User: The target is a YdhG-like domain-containing protein from Companilactobacillus mishanensis: MNALQTYIKRFDDDKDKQLAIKMNDIISEVLPDAEVRISYDLVGYFQPKQICFFGIQSKHIGFYPTNKPIAEFADEIQSYLSGKTTLRFPKNEDKIPVDLIQRIAVYNLNN
The starting antibody Fv is: VH: EVQLEESGPELVRPGTSVKISCKASGYTSDDDAMGWVKQRPGHGFEWIGDIDPAIDRTTNNEKFRGKAILTADTSSSTAYMQLSSLTSEDSAVYFCARRNLVDYDKHYWGQGTSVTVSS VL: DIVLTQAAFSNPVTLGASASISCRSSKSLVDSNGRQELYWYLQKPGQSPQLLIYQASNRASGAPDRFSGSGSGTDFTLRISRVEAEDVGVYYCAQTLNDKPTFGGGTKLEIK

Folding the sequences together gives this model.
Amino acid sequence: MNALQTYIKRFDDDKDKQLAIKMNDIISEVLPDAEVRISYDLVGYFQPKQICFFGIQSKHIGFYPTNKPIAEFADEIQSYLSGKTTLRFPKNEDKIPVDLIQRIAVYNLNN
Amino acid sequence: EVQLEESGPELVRPGTSVKISCKASGYTSDDDAMGWVKQRPGHGFEWIGDIDPAIDRTTNNEKFRGKAILTADTSSSTAYMQLSSLTSEDSAVYFCARRNLVDYDKHYWGQGTSVTVSS
Amino acid sequence: DIVLTQAAFSNPVTLGASASISCRSSKSLVDSNGRQELYWYLQKPGQSPQLLIYQASNRASGAPDRFSGSGSGTDFTLRISRVEAEDVGVYYCAQTLNDKPTFGGGTKLEIK
């Protein structure tokens, strides 16, 4: 059983499960060779360094891109930024910024 | 390799706070997390929490919620743990420990900080 | 929390003989990538813990080749061949599954 399948078992709500599956599909599309593992309460992507993490929270989707892309993507992430490096997305598949997430993941892989 | 130097022993009164430091030197990695562990005779080792400044995240053992606050100053390669509202139960040796989240054989421990809460 | 159980003392051994130390986990330590997140440490008196075995069976680079780890899932064994006086101390198993560590209570190596 892979990390995503293990992670989604924690949710009773099918919508939370579908958001987690969607986030993994988004990230895995551009990181097909990354190792996916559960790190504390997050889904993390490693190749071999840590690249990014996500978690489905009660009121938002948490995305943890590390400190690397913050300056590079400053204008695009400003409305999502919480704290120093955490991004918060709405729990609505249609509002997940797919292209932004994928560009951040590729940036982290290459830098 | 990495060396971890903790601050010196503390003799403190009940009800006060103490802040322990752990300074890393040598090669460092952004895949390392800094953890804190409590050791008392008869209670073994207890994980307190980890701090990973690269992802702006701390993870805490629920048993230490409200007791221990973890911070880091990346410019000085120093991690901190503050213990509050001290009681005799907080008398212990406290270790900082750094483990690489990718190279699983890279574990480093500080020398330990003895905290004694006299009543 | 994942509970790791160790006996407080090993079966006593003579110098030069083999010793075994057991660790039992309340839950499987196999992660979603098939790694067994079980670690063995030695703590000598007055010292910090020293890593001996990582991921159940891999010897750490600083550990003597007399140390080996085995087991899977919930049952793990540290074996010490040709026990030496310097091996005296307390042996801890620890798990880091999902990066939430817990420790066994420790097993003191007892020499006849």
Where does it bind?

Model: Every structure and binding effect here is computed, not measured. Binder residues are marked HC or LC and numbered sequentially along each chain; unmarked residues are the target's. The light chain meets N2, A3 and E35 to D41, while the heavy chain covers R37, Y40, L42, P48 to Q50, F53, T66 and N67.

User: Consider HC I55E + LC N33G. Does it raise, lower or preserve binding?

Model: It sharply lowers predicted binding, leaving no reliable pose. HC I55 originally rests against F53 and T66, and LC N33 hydrogen-bonds to E35 and the V36 backbone. Burying a charge or removing the amide could each be costly.

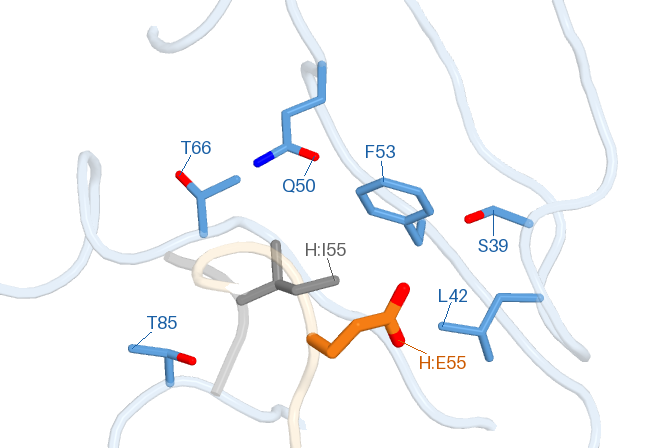
HC I55E overlaid on the earlier pose near F53 and T66, with the old side chain gray, the new orange and target residues blue. Throughout, dashed lines are the polar contacts of just the one model drawn; the text follows the consensus of the predictions, so the two can differ.

User: Comment on whether HC D56T + LC R35N favours binding.

Model: It strongly disfavours predicted binding, and the pose is uncertain. The original residues supply a hydrogen bond from HC D56 to the K84 backbone and a salt bridge from LC R35 to E35; neutral replacements may not sustain that hold.

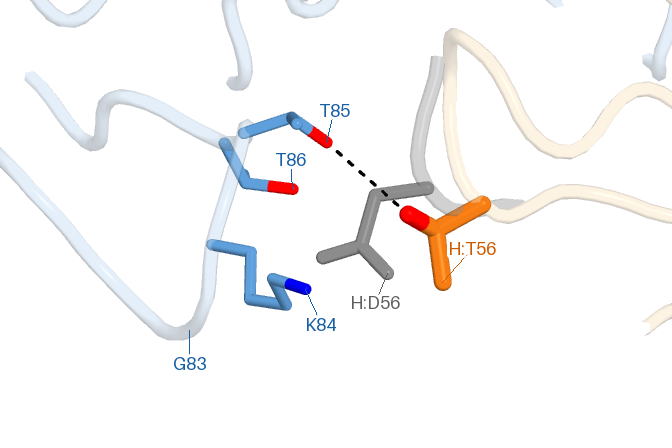
HC D56T beside K84, T85 and T86.

User: Does the binder bind better with HC A54T + HC T59S + LC D99N?

Model: Yes, far better in the prediction, making this the best design so far. HC T54 keeps its backbone bond to N67 and adds packing on T66, while HC S59 still touches Y40. LC N99 retains the S39 hydrogen bond and gains contact with Y40. Removing a negative charge near D41 may help, though no mutation is isolated.

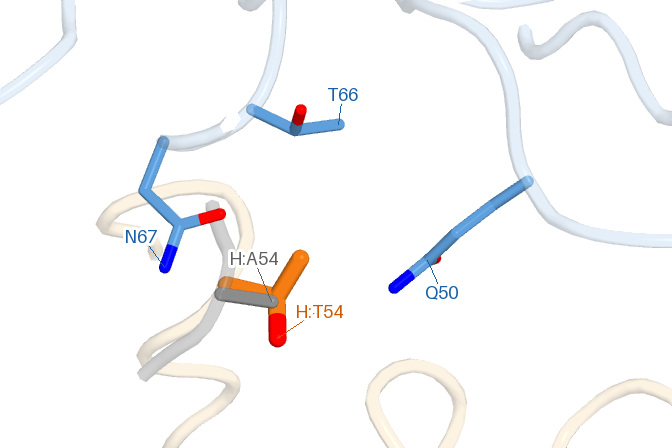
HC A54T beside Q50, T66 and N67.

User: Is this binder improved by HC I55F + LC N99H?

Model: It appears not; predicted binding worsens greatly. HC F55 keeps F53 and T66 but loses Y40. LC H99 still bonds to S39, yet HC R57 and LC N98 lose their bonds to the Y40 backbone, suggesting that the rings crowd the site.

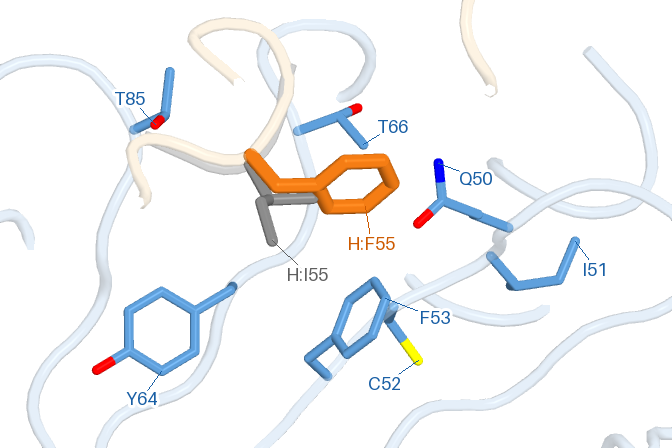
HC I55F near F53, Y64 and T66.

User: Does HC R57H + HC S59D leave affinity intact?

Model: No, predicted affinity drops steeply. HC H57 loses the arginine's contacts with L42 and the Y40 backbone. HC D59 leaves Y40 and sits near D41, where like charges probably repel.

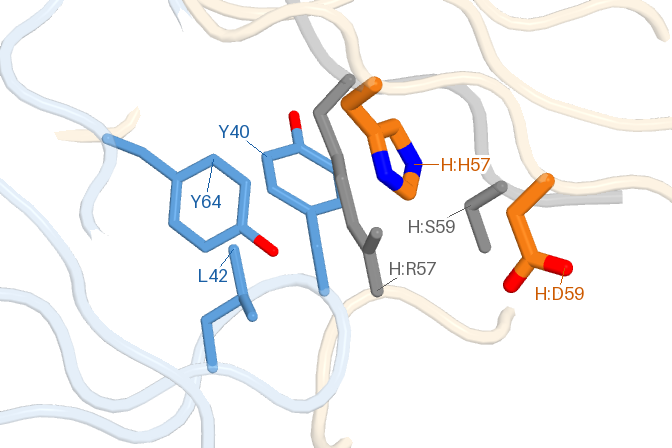
HC R57H + HC S59D near Y40, L42 and Y64.

User: Consider LC S32D + LC R35K. What happens to binding?

Model: Predicted binding is preserved, so neither mutation is kept. LC D32 stays against N2 and A3 and adds a hydrogen bond to T6, while LC K35 loses the E35 salt bridge. The effects may cancel, or both may be minor.

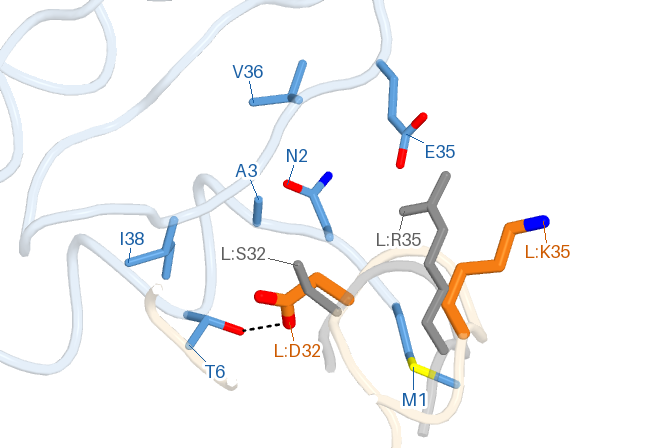
LC S32D + LC R35K near N2, A3, T6 and E35.

User: Does HC D52F + LC N33S favour or disfavour binding?

Model: It heavily disfavours predicted binding. HC F52 touches Y40 and Q50 without the aspartate's hydrogen bond to Y40, and neighbouring contacts are lost, perhaps through crowding. The shorter LC S33 bonds to E35 but no longer to the V36 backbone.

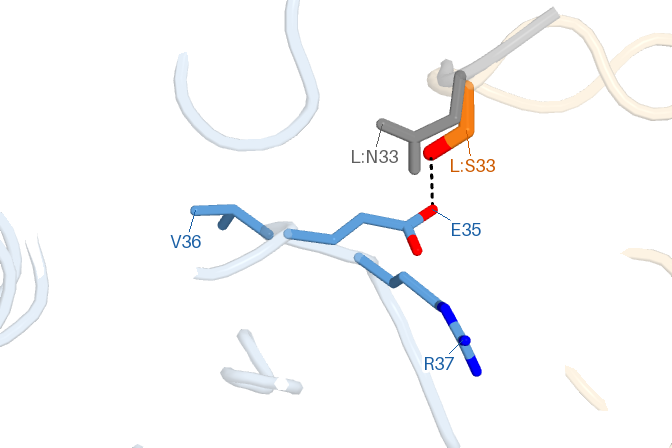
LC N33S beside E35, V36 and R37.

User: Is binding better with HC D31E + LC N98S?

Model: No, it is predicted to be much worse. The longer HC E31 still touches K49 and Q50 but loses the salt bridge and backbone hydrogen bond there. LC S98 gives up the asparagine's bonds to Y40 and D41.

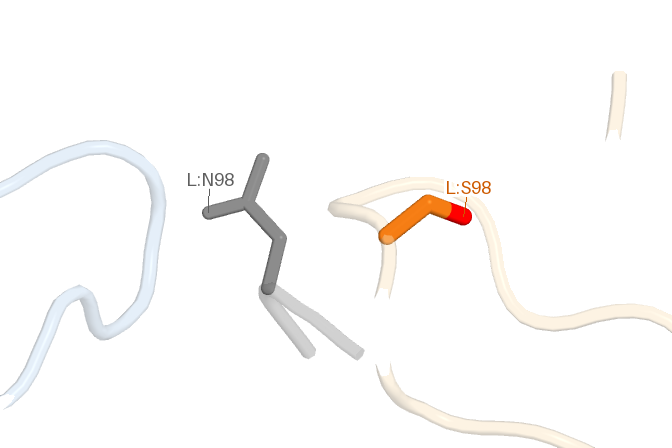
LC N98S, with the old binder overlaid on the new pose and no target residue close enough to draw.

User: Is the binder improved by HC I55E + HC V102N?

Model: It appears not; predicted binding collapses, with no dependable pose. Both mutations put polar groups at nonpolar contacts: HC I55 against Y40, F53 and T66, and HC V102 against P48. Shedding their water probably costs too much.

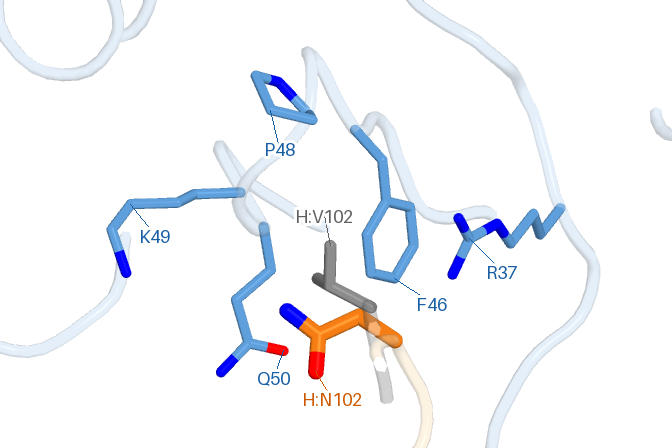
HC V102N overlaid on the earlier pose near F46 and P48.

User: Does affinity survive HC D56G + HC L101I?

Model: No, predicted affinity plunges and the pose is unresolved. Glycine removes the HC D56 carboxylate that bonds along K84 to T86. At HC 101, isoleucine branches nearer the backbone, possibly disturbing the leucine's Y40 packing and backbone bond to R37.

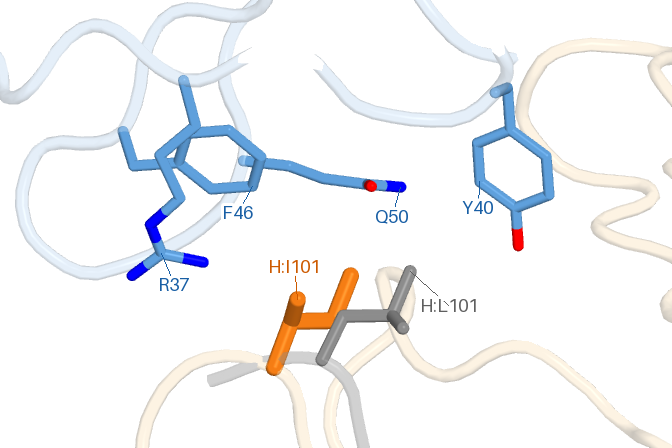
HC L101I near R37, Y40 and F46.

User: Consider HC R57L + LC P101V. Which way does binding move?

Model: Predicted binding rises, making this the best design so far. HC L57 stays on Y40, trading the backbone bond and L42 contact for packing on Y64. LC 101 has no lasting target contact before or after, and HC D56 loses its bonds along K84 to T86. The contacts do not readily explain the gain.

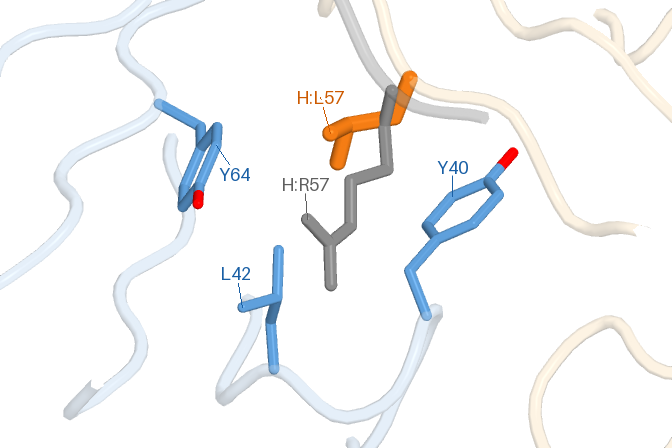
HC R57L near Y40, L42 and Y64.

User: Comment on HC D52L + HC L57R.

Model: It favours predicted binding and becomes the best design so far. HC L52 exchanges hydrogen bonds to Y40 and Q50 for packing between Y40 and F53, an aromatic patch that plausibly suits leucine, while HC D50 now bonds to Y40. The restored HC R57 regains L42 and the Y40 backbone, and hydrogen-bonds to Y64.

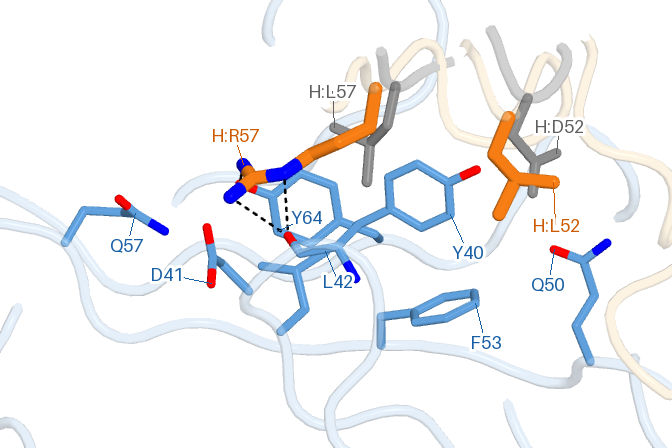
HC D52L + HC L57R among Y40, L42, F53 and Y64.

User: Does it bind better with HC D31Y + LC S32V?

Model: No, worse in the prediction. HC Y31 lies against K49 and Q50 but lacks the aspartate's side-chain bonds, and HC D30 and HC T54 also lose bonds to Q50. LC V32 adds T6 to its A3 contact, apparently too little to compensate.

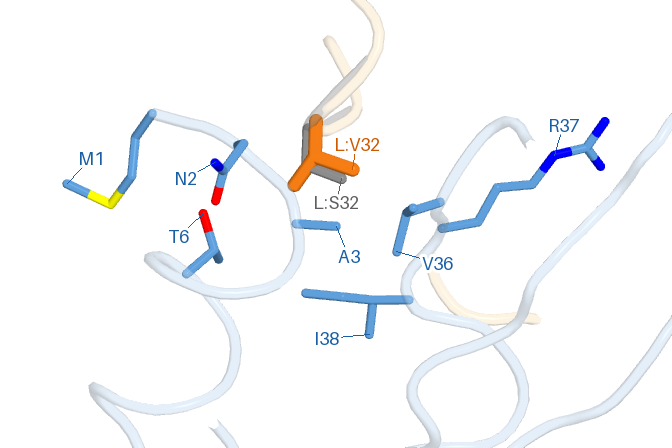
LC S32V near A3 and T6.

User: Is it improved by HC R57L + HC S59Q?

Model: It appears not; predicted binding worsens. HC L57 keeps its packing but cannot hydrogen-bond to Y40 or Y64. HC Q59 still touches Y40, while HC L52 loses F53. Leucine at HC 57 featured in an earlier gain, so the glutamine or the changed surroundings may be responsible.

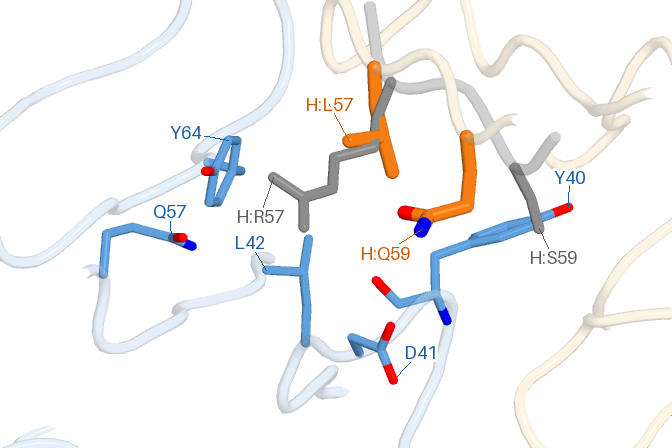
HC R57L + HC S59Q near Y40, L42 and Y64.

User: Does HC Y104F + LC S32Q leave affinity intact?

Model: Yes, predicted affinity is intact, and the best design so far stands. Without the hydroxyl, HC F104 loses the R37 hydrogen bond and only grazes that residue. LC Q32 touches N2 as well as A3. Both positions seem tolerant.

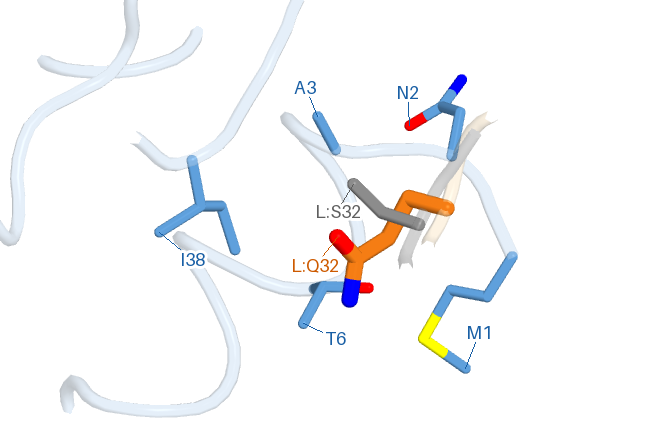
LC S32Q near N2 and A3.

User: Consider LC R35K + LC N98S. Does binding change?

Model: Predicted binding is about the same, so neither is kept. LC K35 maintains the E35 salt bridge, and LC S98 loses the D41 hydrogen bond. This hints that HC D31E drove the earlier loss alongside LC N98S, although LC N98 is more engaged in that earlier design.

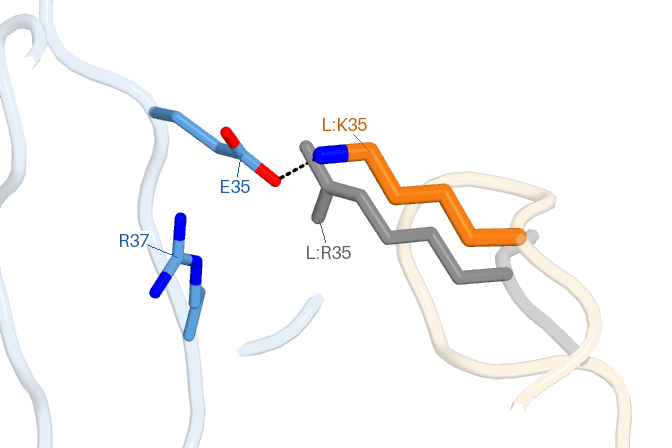
LC R35K beside E35 and R37.

User: Comment on whether HC A33M + HC L101N favours binding.

Model: It disfavours predicted binding. HC M33 presses on Y40, which alanine hardly reaches. HC N101 keeps the backbone bond to R37 and adds S39, Q50 and F46. However, HC L52 loses F53 and HC T54 loses Q50, so the new contacts may displace better ones.

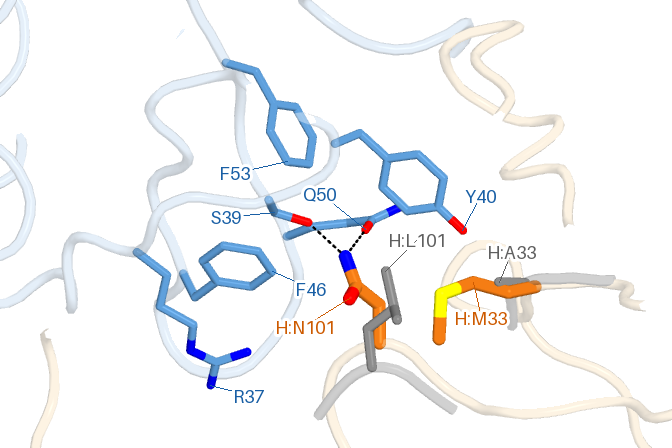
HC A33M + HC L101N among R37, S39, Y40, F46 and Q50.

User: Which design is best overall, and what does this target want?

Model: The best carries HC D52L + HC A54T + HC T59S + LC D99N + LC P101V, and is predicted to bind far better than the start, with a confident interface: VH: EVQLEESGPELVRPGTSVKISCKASGYTSDDDAMGWVKQRPGHGFEWIGDILPTIDRTSNNEKFRGKAILTADTSSSTAYMQLSSLTSEDSAVYFCARRNLVDYDKHYWGQGTSVTVSS VL: DIVLTQAAFSNPVTLGASASISCRSSKSLVDSNGRQELYWYLQKPGQSPQLLIYQASNRASGAPDRFSGSGSGTDFTLRISRVEAEDVGVYYCAQTLNNKVTFGGGTKLEIK

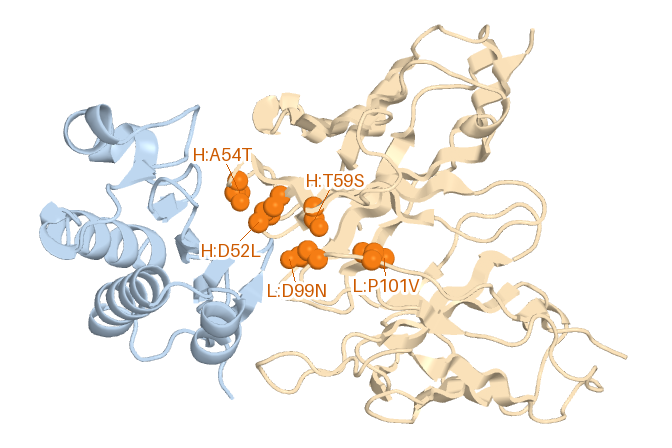
The final complex, target pale blue and binder pale orange, with side chains that differ from the start as orange spheres.

The predictions favour aliphatic HC L52 and HC I55 against the aromatic patch of Y40, F53 and Y64, flanked by HC T54 on T66 and a small HC S59. Around it they favour hydrogen-bonding partners: HC D50, HC R57 and neutral LC N99 for Y40, the short acid HC D31 for Q50, and LC N33 for the V36 backbone. HC L101 and HC V102 are best left nonpolar, and HC D56 unchanged. LC 32 and HC 104 appear more forgiving, and LC 35 accepts lysine.

The predictions argue against rings at HC 52 or HC 55, charge at HC 55, an acid near D41 and larger residues at HC 31. Because the mutations come in groups, each single-position preference remains an inference.